Designing a nanobody against excinuclease ABC subunit C

Excinuclease ABC subunit C is a bacterial protein involved in DNA repair. The target sequence used here, possibly just one domain of it, was: MFYVYILLCSDGHLYAGFTEDLRSRLAKHEQGEIRSTKTRLPVKLVFFEGYINKYDALRREKYFKTSKGKTSLRTMLIETLG

The binder was a nanobody, and it began as: QVQLVESGGGLVQAGGSLRLSCAASGRTFSIDIMGWFRQAPGKEREFVAAINLSGGRTYYADSVKGRFTISRDNAKNTVYLQMNSLKPEDTAVYYCAASDKNRLSVFGGIYSYWGQGTQVTVSS

In silico complex, binder last:
């Protein structure tokens, strides 16, 4: 299973990532081992999607990194992000 | 829904120590992270420290690492900030903040609830 996940960072940044092992990857974020989120800790997982095909997941991660993708996330997560 | 009350602020000489407390009340089951921020006159509010209430993992700004320690007492819904080796640069209003498990605030990042602040003054 291939995961695309979204973290809300302490400063309000939405971070999009890809992993085959979500639990392990989240632990690395929390431990400060991921450069892109290290300065924005603590972070919270707010959303993830699972795909059986790697390239479907990678295409989705790329979308969530765009401005349009971020806007979509804020609509999808309207109750979470208030 | 959640109220945060800071205490323990005051005046202290440089090199001294002070312990801040933040007690949470109300729907405390809904919070999972508590932290401390500070704001000096004419400056932006800055992160100081945070703690995950379930696992106890702590986070510190580089400017306070080695000098400040955040801790918790989950039975009392209280977090503490032990501030050692205080410097005049640590002078600020210190604010307690808490993150809701299910409802986050884009305005405050992950922090939905804020205390009123307590003044810490470090004299040279």
């Amino acid at each position: 299973m291939f995961y695309v996940y979204i973290l809300l960072c302490s400063d309000g940044h939405l971070y999009a990532g890809f992993t085959e092992d979500l639990r392990s990857r989240l632990a690395k974020h929390e431990q400060g081992e991921i450069r892109s989120t290290k300065t924005r800790l603590p972070v919270k997982l707010v959303f993830f999607e699972g795909y059986i095909n790697k390239y479907d997941a990678l295409r989705r991660e790329k979308y969530f990194k765009t401005s349009k993708g971020k806007t979509s996330l804020r609509t999808m997560l309207i109750e979470t992000l208030g | 829904q959640v109220q945060l009350v800071e205490s323990g602020g005051g005046l202290v000489q440089a090199g001294g120590s002070l312990r801040l407390s933040c007690a949470a009340s109300g729907r405390t089951f809904s919070i999972d992270i508590m932290g401390w921020f500070r704001q000096a006159p004419g400056k932006e509010r800055e992160f100081v420290a945070a703690i995950n209430l379930s696992g106890g993992r702590t986070y510190y700004a580089d400017s306070v690492k080695g000098r400040f320690t955040i801790s918790r007492d989950n039975a009392k819904n209280t977090v503490y900030l032990q501030m050692n080796s205080l410097k005049p640069e640590d002078t600020a209003v210190y604010y307690c903040a808490a993150s809701d498990k299910n409802r986050l605030s884009v305005f405050g990042g992950i922090y939905s609830y804020w205390g009123q602040g307590t003044q810490v003054t470090v004299s040279s």

The site on the target took in strand residues L8, C9, G12 and K44, loop residues S10, D11, L41 and P42, and helical residues E30, Q31, R74, E79, T80 and L81. Numbering runs sequentially along each chain, with no antibody numbering scheme. All structures here were predicted, and every verdict on binding was computed from them rather than measured. Each trial altered the running best, initially the starting nanobody, and was compared with it.

Trial 1 changed I to V at position 33 in CDR1, Y to L at 59 in CDR2, and L to M at 104 and V to I at 106 in CDR3. I33 had rested on the target's P42 and K44, Y59 on L41 and P42, and V106 on L81, while L104 lay against L8 and K44 and made a backbone hydrogen bond with T80. Placed in the running best, these changes shifted predicted binding sharply for the worse. No reliable pose emerged. Each kept a nonpolar side chain, so shape may have mattered, but none could be singled out.

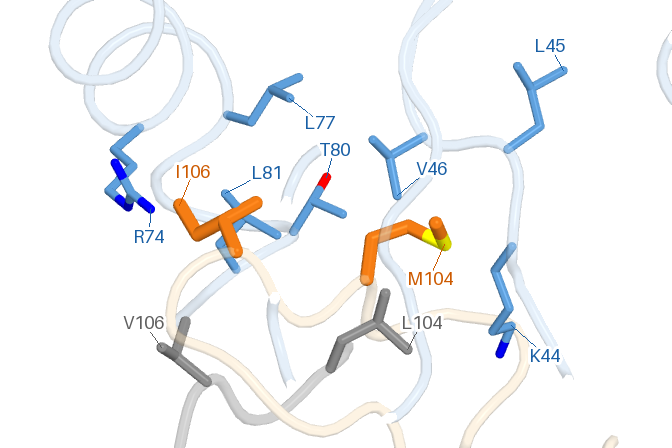
L to M at 104 and V to I at 106, overlaid on the earlier pose near target K44, T80 and L81, with old side chains gray, new ones orange and target residues blue. These views use one predicted model apiece and draw its polar contacts as dashes; only those that persist from model to model count as bonds in the text.

Trial 2 changed G to E at position 109 in CDR3, where the glycine had grazed the target from L8 through G12. Following this change, the binder was expected to bind less tightly, and its position became uncertain. Glutamate probably crowded the target's loop and brought a negative charge close to its D11.

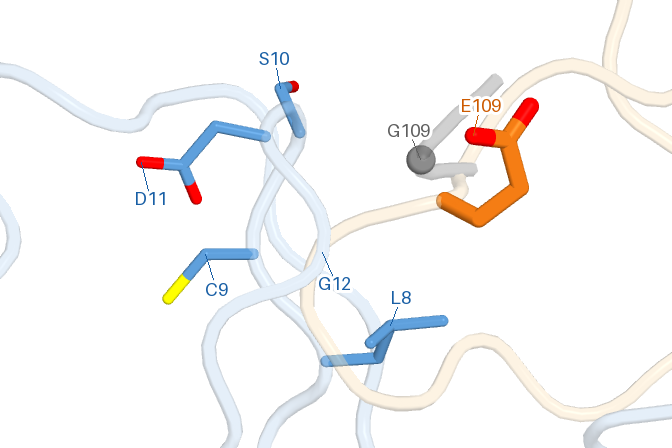
G to E at 109, overlaid on the earlier pose beside target residues L8 through G12.

Trial 3 changed S to N at position 54, a CDR2 residue with no lasting contact with the target. Carrying it, the binder was predicted to attach about as firmly as before. Asparagine found no steady partner either, which probably explains the tie, although the binder's R103 lost its salt bridge to the target's E79. The change was not kept.

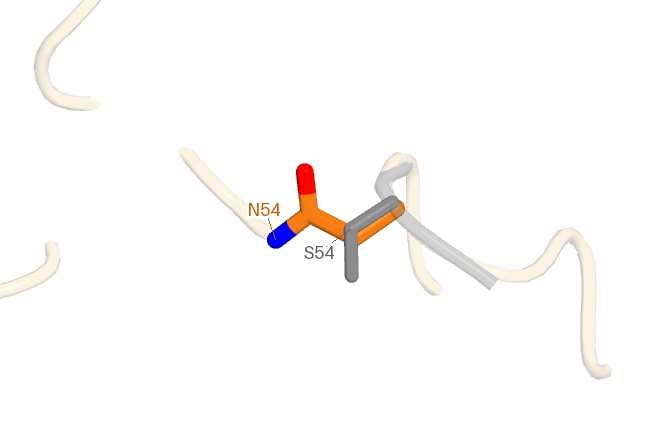
S to N at 54, with no target residue near enough to draw.

Trial 4 changed F to D at position 29 and I to T at 33 in CDR1, and N to D at 102 and F to V at 107 in CDR3. I33 had contacted the target's P42 and K44, N102 had brushed E79 and T80, and neither phenylalanine had a steady partner there. Per the model, binding moved far downward, leaving no dependable pose. A more polar residue over P42, or an acid near E79, could have contributed, as could disturbed nanobody loops.

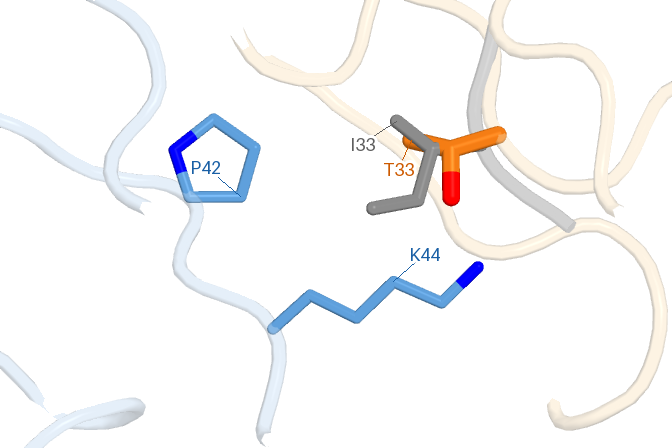
I to T at 33, with target P42 and K44.

Trial 5 changed I to E at position 110 in CDR3. The isoleucine had nestled against the target's L8, S10, P42 and K44. Afterward, the target was predicted to be bound far worse than by the running best, and the binder could not be placed with confidence. Even with a lysine nearby, a carboxylate was probably a poor substitute for hydrocarbon against leucine and proline.

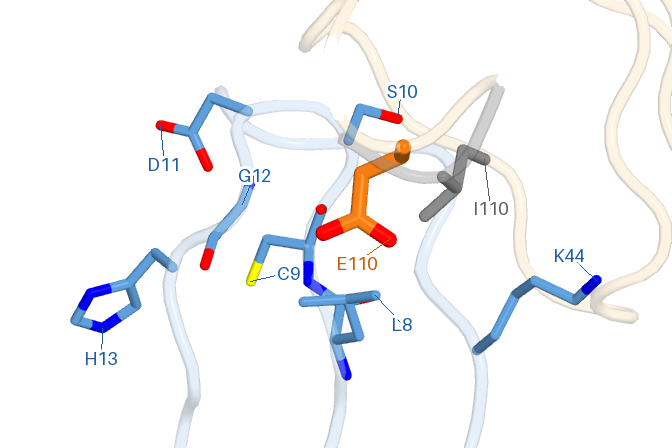
I to E at 110, overlaid on the earlier pose near target L8, S10, D11 and K44.

Trial 6 changed Y to F at position 59, whose ring had lain on the target's L41 and P42. In the running best, this shifted computed binding very unfavorably, and no trustworthy pose remained. Only a hydroxyl was removed, which suggests that it mattered, but the contacts showed no hydrogen bond to explain why.

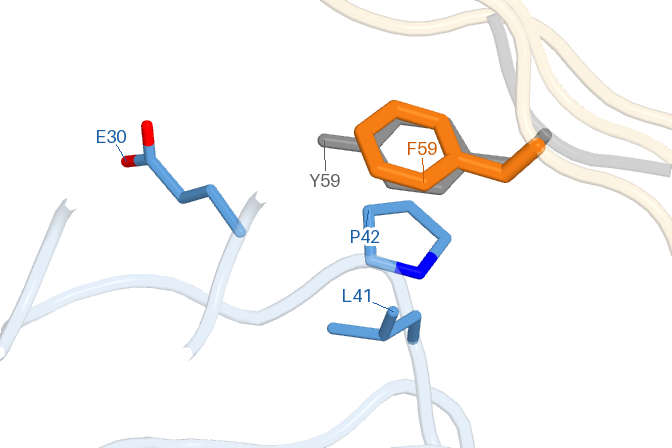
Y to F at 59, with target E30, L41 and P42.

Trial 7 changed D to Y at position 32 in CDR1, Y to N at 59, and S to A at 99 and Y to M at 111 in CDR3. D32 had formed a salt bridge with the target's K44 and S99 a hydrogen bond to it, while Y59 covered L41 and P42, and Y111 skimmed S10 and P42. With these changes, the binder was expected to bind much less tightly, and its pose was unresolved. Stripping polar partners from K44 was a plausible cause, though the lost ring at 59 was another.

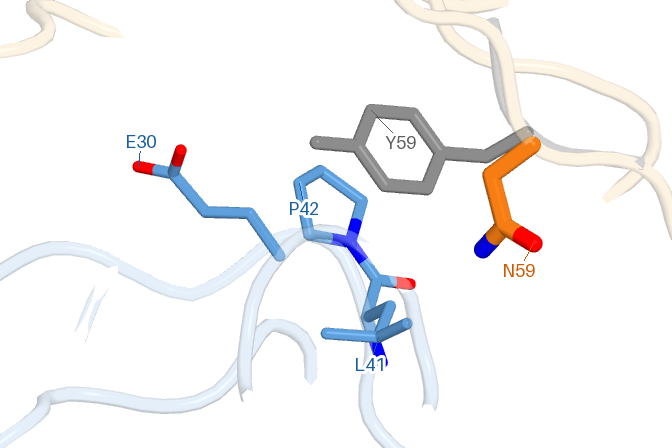
Y to N at 59, overlaid on the earlier pose near target E30, L41 and P42.

Trial 8 changed D to Y at position 32 alone, replacing the acid that had paired with the target's K44. Carrying this change, the binder was predicted to attach far less firmly, with no convincing pose. It was therefore enough by itself to cause a large drop, probably because a bulky, neutral ring could not stand in for the salt bridge.

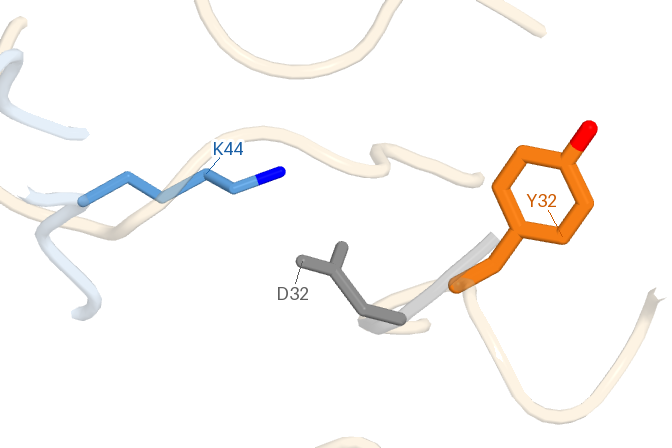
D to Y at 32, overlaid on the earlier pose beside target K44.

Trial 9 changed L to I at position 104, which had leaned on the target's L8 and K44 and bonded to T80 through the backbone. Modelled binding moved downward relative to the running best, and the pose became unreliable. The two side chains are the same size, so branching closer to the backbone may have spoiled the fit.

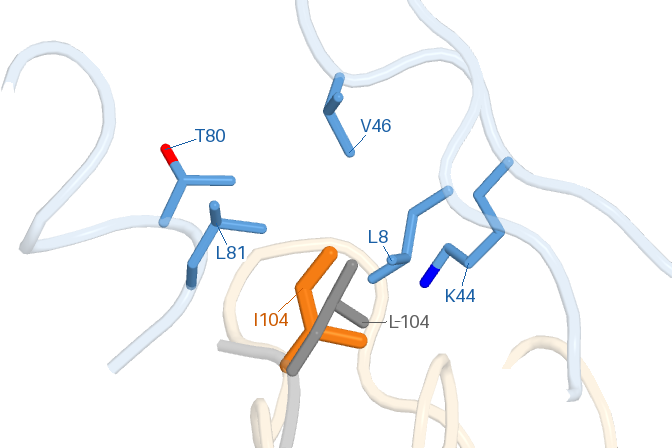
L to I at 104, with target L8, K44, T80 and L81.

Trial 10 changed I to V at position 33, Y to Q at 59, S to M at 99 and I to M at 110. All four old residues had touched the target's P42 or K44, with Y59 also reaching L41 and I110 reaching L8 and S10. The target was then predicted to be bound much worse than by the running best. No credible pose was found, perhaps because so much of the surface facing P42 and K44 changed at once.

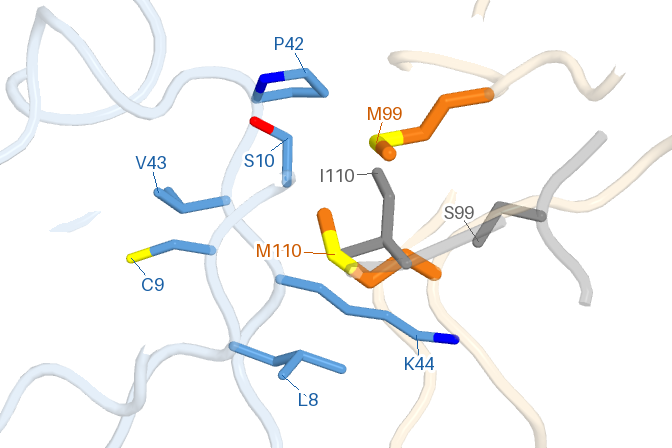
I to M at 110 and S to M at 99, with target L8, S10, P42 and K44.

Trial 11 changed N to T at position 102, where asparagine had only brushed the target's E79 and T80. Placed in the running best, it shifted predicted binding favorably and was carried forward. Threonine touched the same residues just as lightly, but the binder's L104 now also settled against T80. The benefit may have been indirect, through a better seating of CDR3.

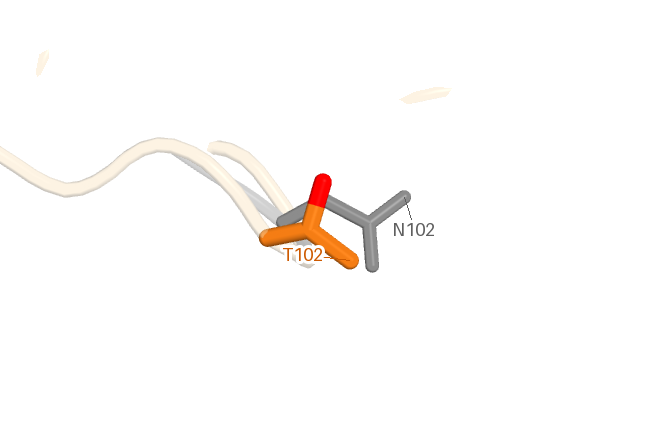
N to T at 102, with no target residue near enough to draw.

Trial 12 changed G to S at position 55 in CDR2, and D to L at 100, L to P at 104 and F to L at 107 in CDR3. G55 and F107 had no steady target contacts. D100's backbone had hydrogen bonded to the target's K44, and L104 had met L8, K44 and T80. Following these changes, the binder was expected to bind more tightly, and all four joined the running best.

S55 and L107 still lacked steady partners, and L100 kept the bond to K44, which needed only its backbone. P104 kept leucine's packing but lost the backbone bond to T80. The binder's S105 took over from V106 against the target's L81, and I110 lost contact with P42 and K44. Proline may have stiffened the loop in a useful shape, but no change was isolated.

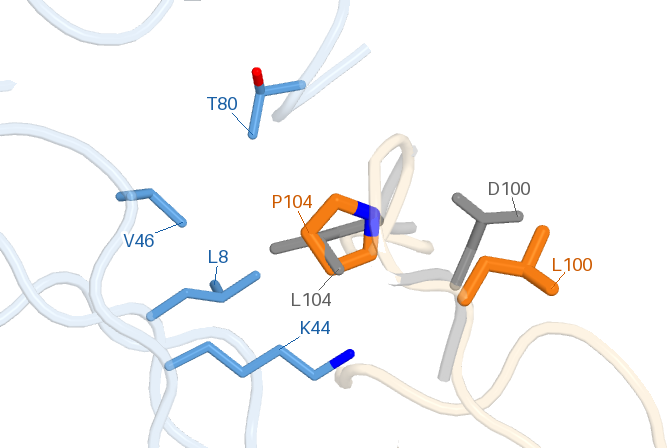
L to P at 104 and D to L at 100, with target L8, K44, V46 and T80.

Trial 13 changed S to T at position 99, the serine that had hydrogen bonded to the target's K44. Carrying threonine, the binder was predicted to attach much less firmly and had no well-defined pose. A hydroxyl was still available, so the added methyl group may have crowded the spot or turned that hydroxyl away.

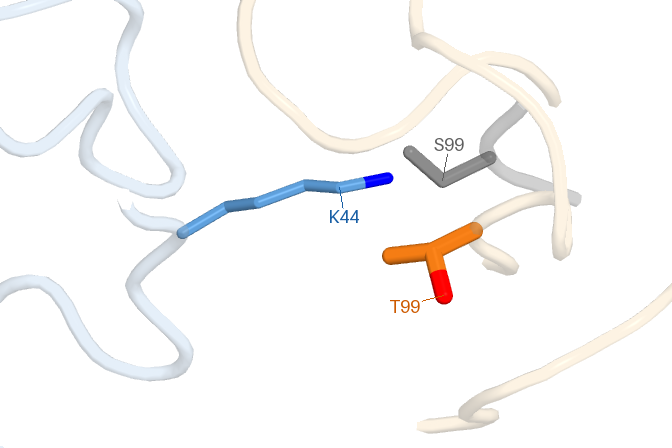
S to T at 99, with target K44.

Trial 14 changed D to L at position 32, Y to F at 59, S to K at 105 and G to I at 109. D32 had paired with the target's K44, Y59 had rested on L41 and P42, S105 had met L81, and G109 had grazed S10 through G12. Per the model, binding fell steeply, with no reliable placement. That fitted the earlier single changes at 32, 59 and 109, and left the effect of lysine at 105 unknown.

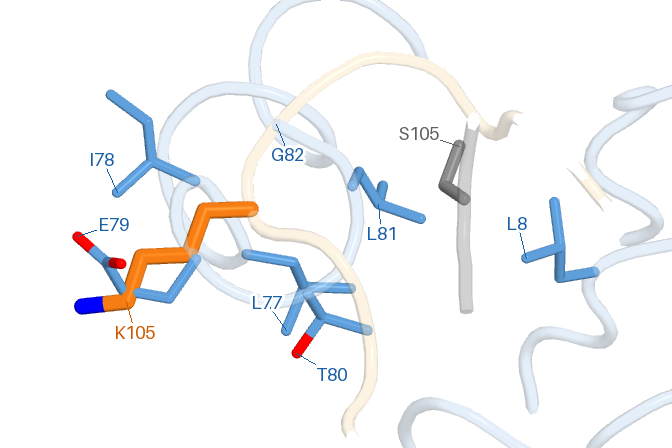
S to K at 105, overlaid on the earlier pose near target L8, E79, T80 and L81.

Trial 15 changed I to F at position 33, which had sat against the target's P42 and K44. The target was then expected to be bound far worse than by the running best. Yet phenylalanine kept both contacts. In the binder's CDR3, V106 replaced S105 against L81 and added a backbone hydrogen bond to it, while I110 regained P42. These contacts did not explain the drop, though the larger ring may have strained the fit.

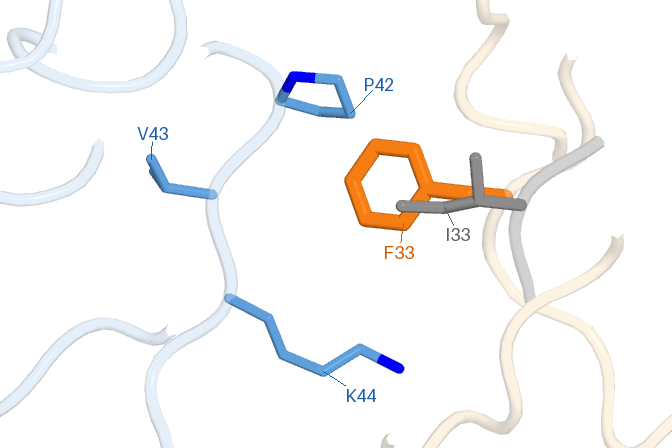
I to F at 33, with target P42, V43 and K44.

Trial 16 changed T to M at position 102, where threonine was by now just skimming the target's T80. In the running best, this shifted computed binding favorably, and it was kept. Methionine touched E79 and T80 only lightly, so the contacts offered no clear reason. Both gains here came from making the side chain less polar, which may have suited the edge of the interface.

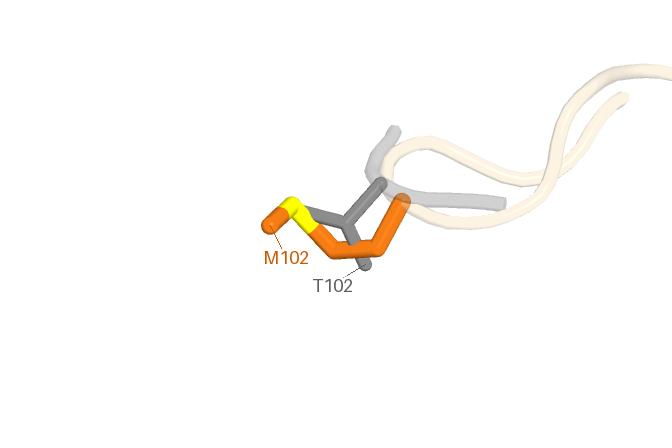
T to M at 102, with no target residue near enough to draw.

Trial 17 changed M to Y at position 102, P to Q at 104, G to N at 109 and I to Y at 110. M102 had brushed the target's E79 and T80, P104 had lain on L8, K44 and T80, and G109 had grazed S10 through G12. I110 had contacted L8 and S10, by now with a backbone hydrogen bond to S10. With these changes, the binder was predicted to bind far less tightly, and its pose was uncertain. Every replacement was larger and more polar, which together may have unseated CDR3.

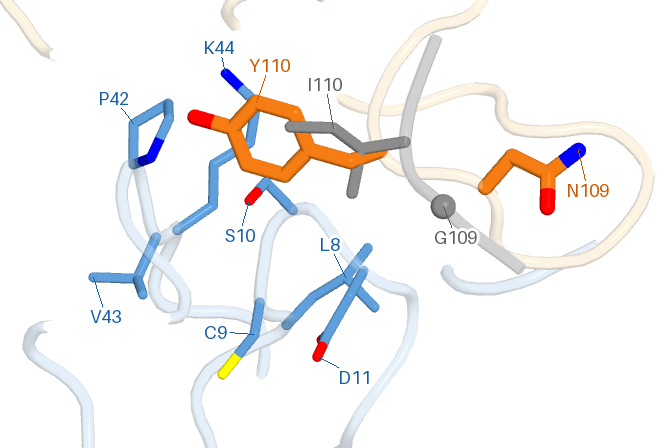
I to Y at 110 and G to N at 109, with target L8, S10, D11 and P42.

Trial 18 changed A to I at position 50 in CDR2, and S to A at 99, G to K at 108 and Y to L at 111 in CDR3. A50 had rested on the target's P42 and S99 had bonded to K44, while G108 lightly touched S10 through G12, and Y111 brushed P42. Carrying these, the binder was expected to attach far less firmly, with no dependable pose. Crowding at 50 or 108 and the lost hydroxyl at 99 were all possible causes.

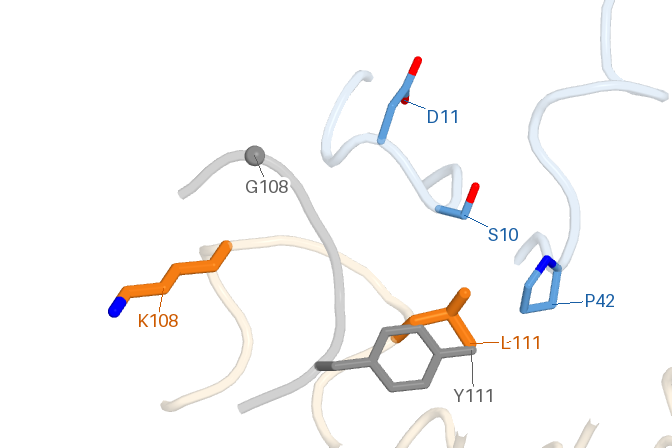
Y to L at 111 and G to K at 108, with target S10, D11 and P42.

The best design overall came from trial 16. It differed from the start by G to S at 55, D to L at 100, N to M at 102, L to P at 104 and F to L at 107. Its interface was modelled with confidence, and its predicted binding was far better than the starting nanobody's. Its sequence was: QVQLVESGGGLVQAGGSLRLSCAASGRTFSIDIMGWFRQAPGKEREFVAAINLSSGRTYYADSVKGRFTISRDNAKNTVYLQMNSLKPEDTAVYYCAASLKMRPSVLGGIYSYWGQGTQVTVSS

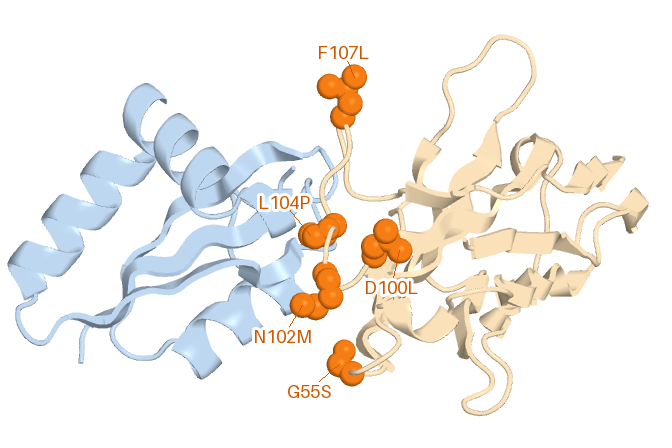
The final complex, with the target pale blue, the binder pale orange and side chains that differ from the start as orange spheres.

Against this target, the predictions favor a binder built around the target's K44, with aspartate at 32 for a salt bridge, serine at 99 for a hydrogen bond, and the backbone at 100 for another. Over the target's L41 and P42, they favor keeping isoleucine at 33, tyrosine at 59 and probably the small alanine at 50. Against its L8 and S10, they favor nonpolar isoleucine at 110, with glycine at 109 leaving room for the target's loop.

The best model also has proline at 104 against the target's L8, K44 and T80, though proline was never tried alone. Around it, the binder's R103 pairs with E79, S105 meets L81, and R57 lies against E30 and Q31, hydrogen bonding to the backbone of E30. The clearest room for predicted gains was at the periphery, where position 102 preferred methionine to threonine and threonine to asparagine.

The predictions argue against losing the acid at 32, adding one at 109 or 110, or putting a bulky ring at 33. They also warn against assuming that a conservative change is safe at the heart of this interface, since Y to F at 59, S to T at 99 and L to I at 104 each weakened modelled binding on its own.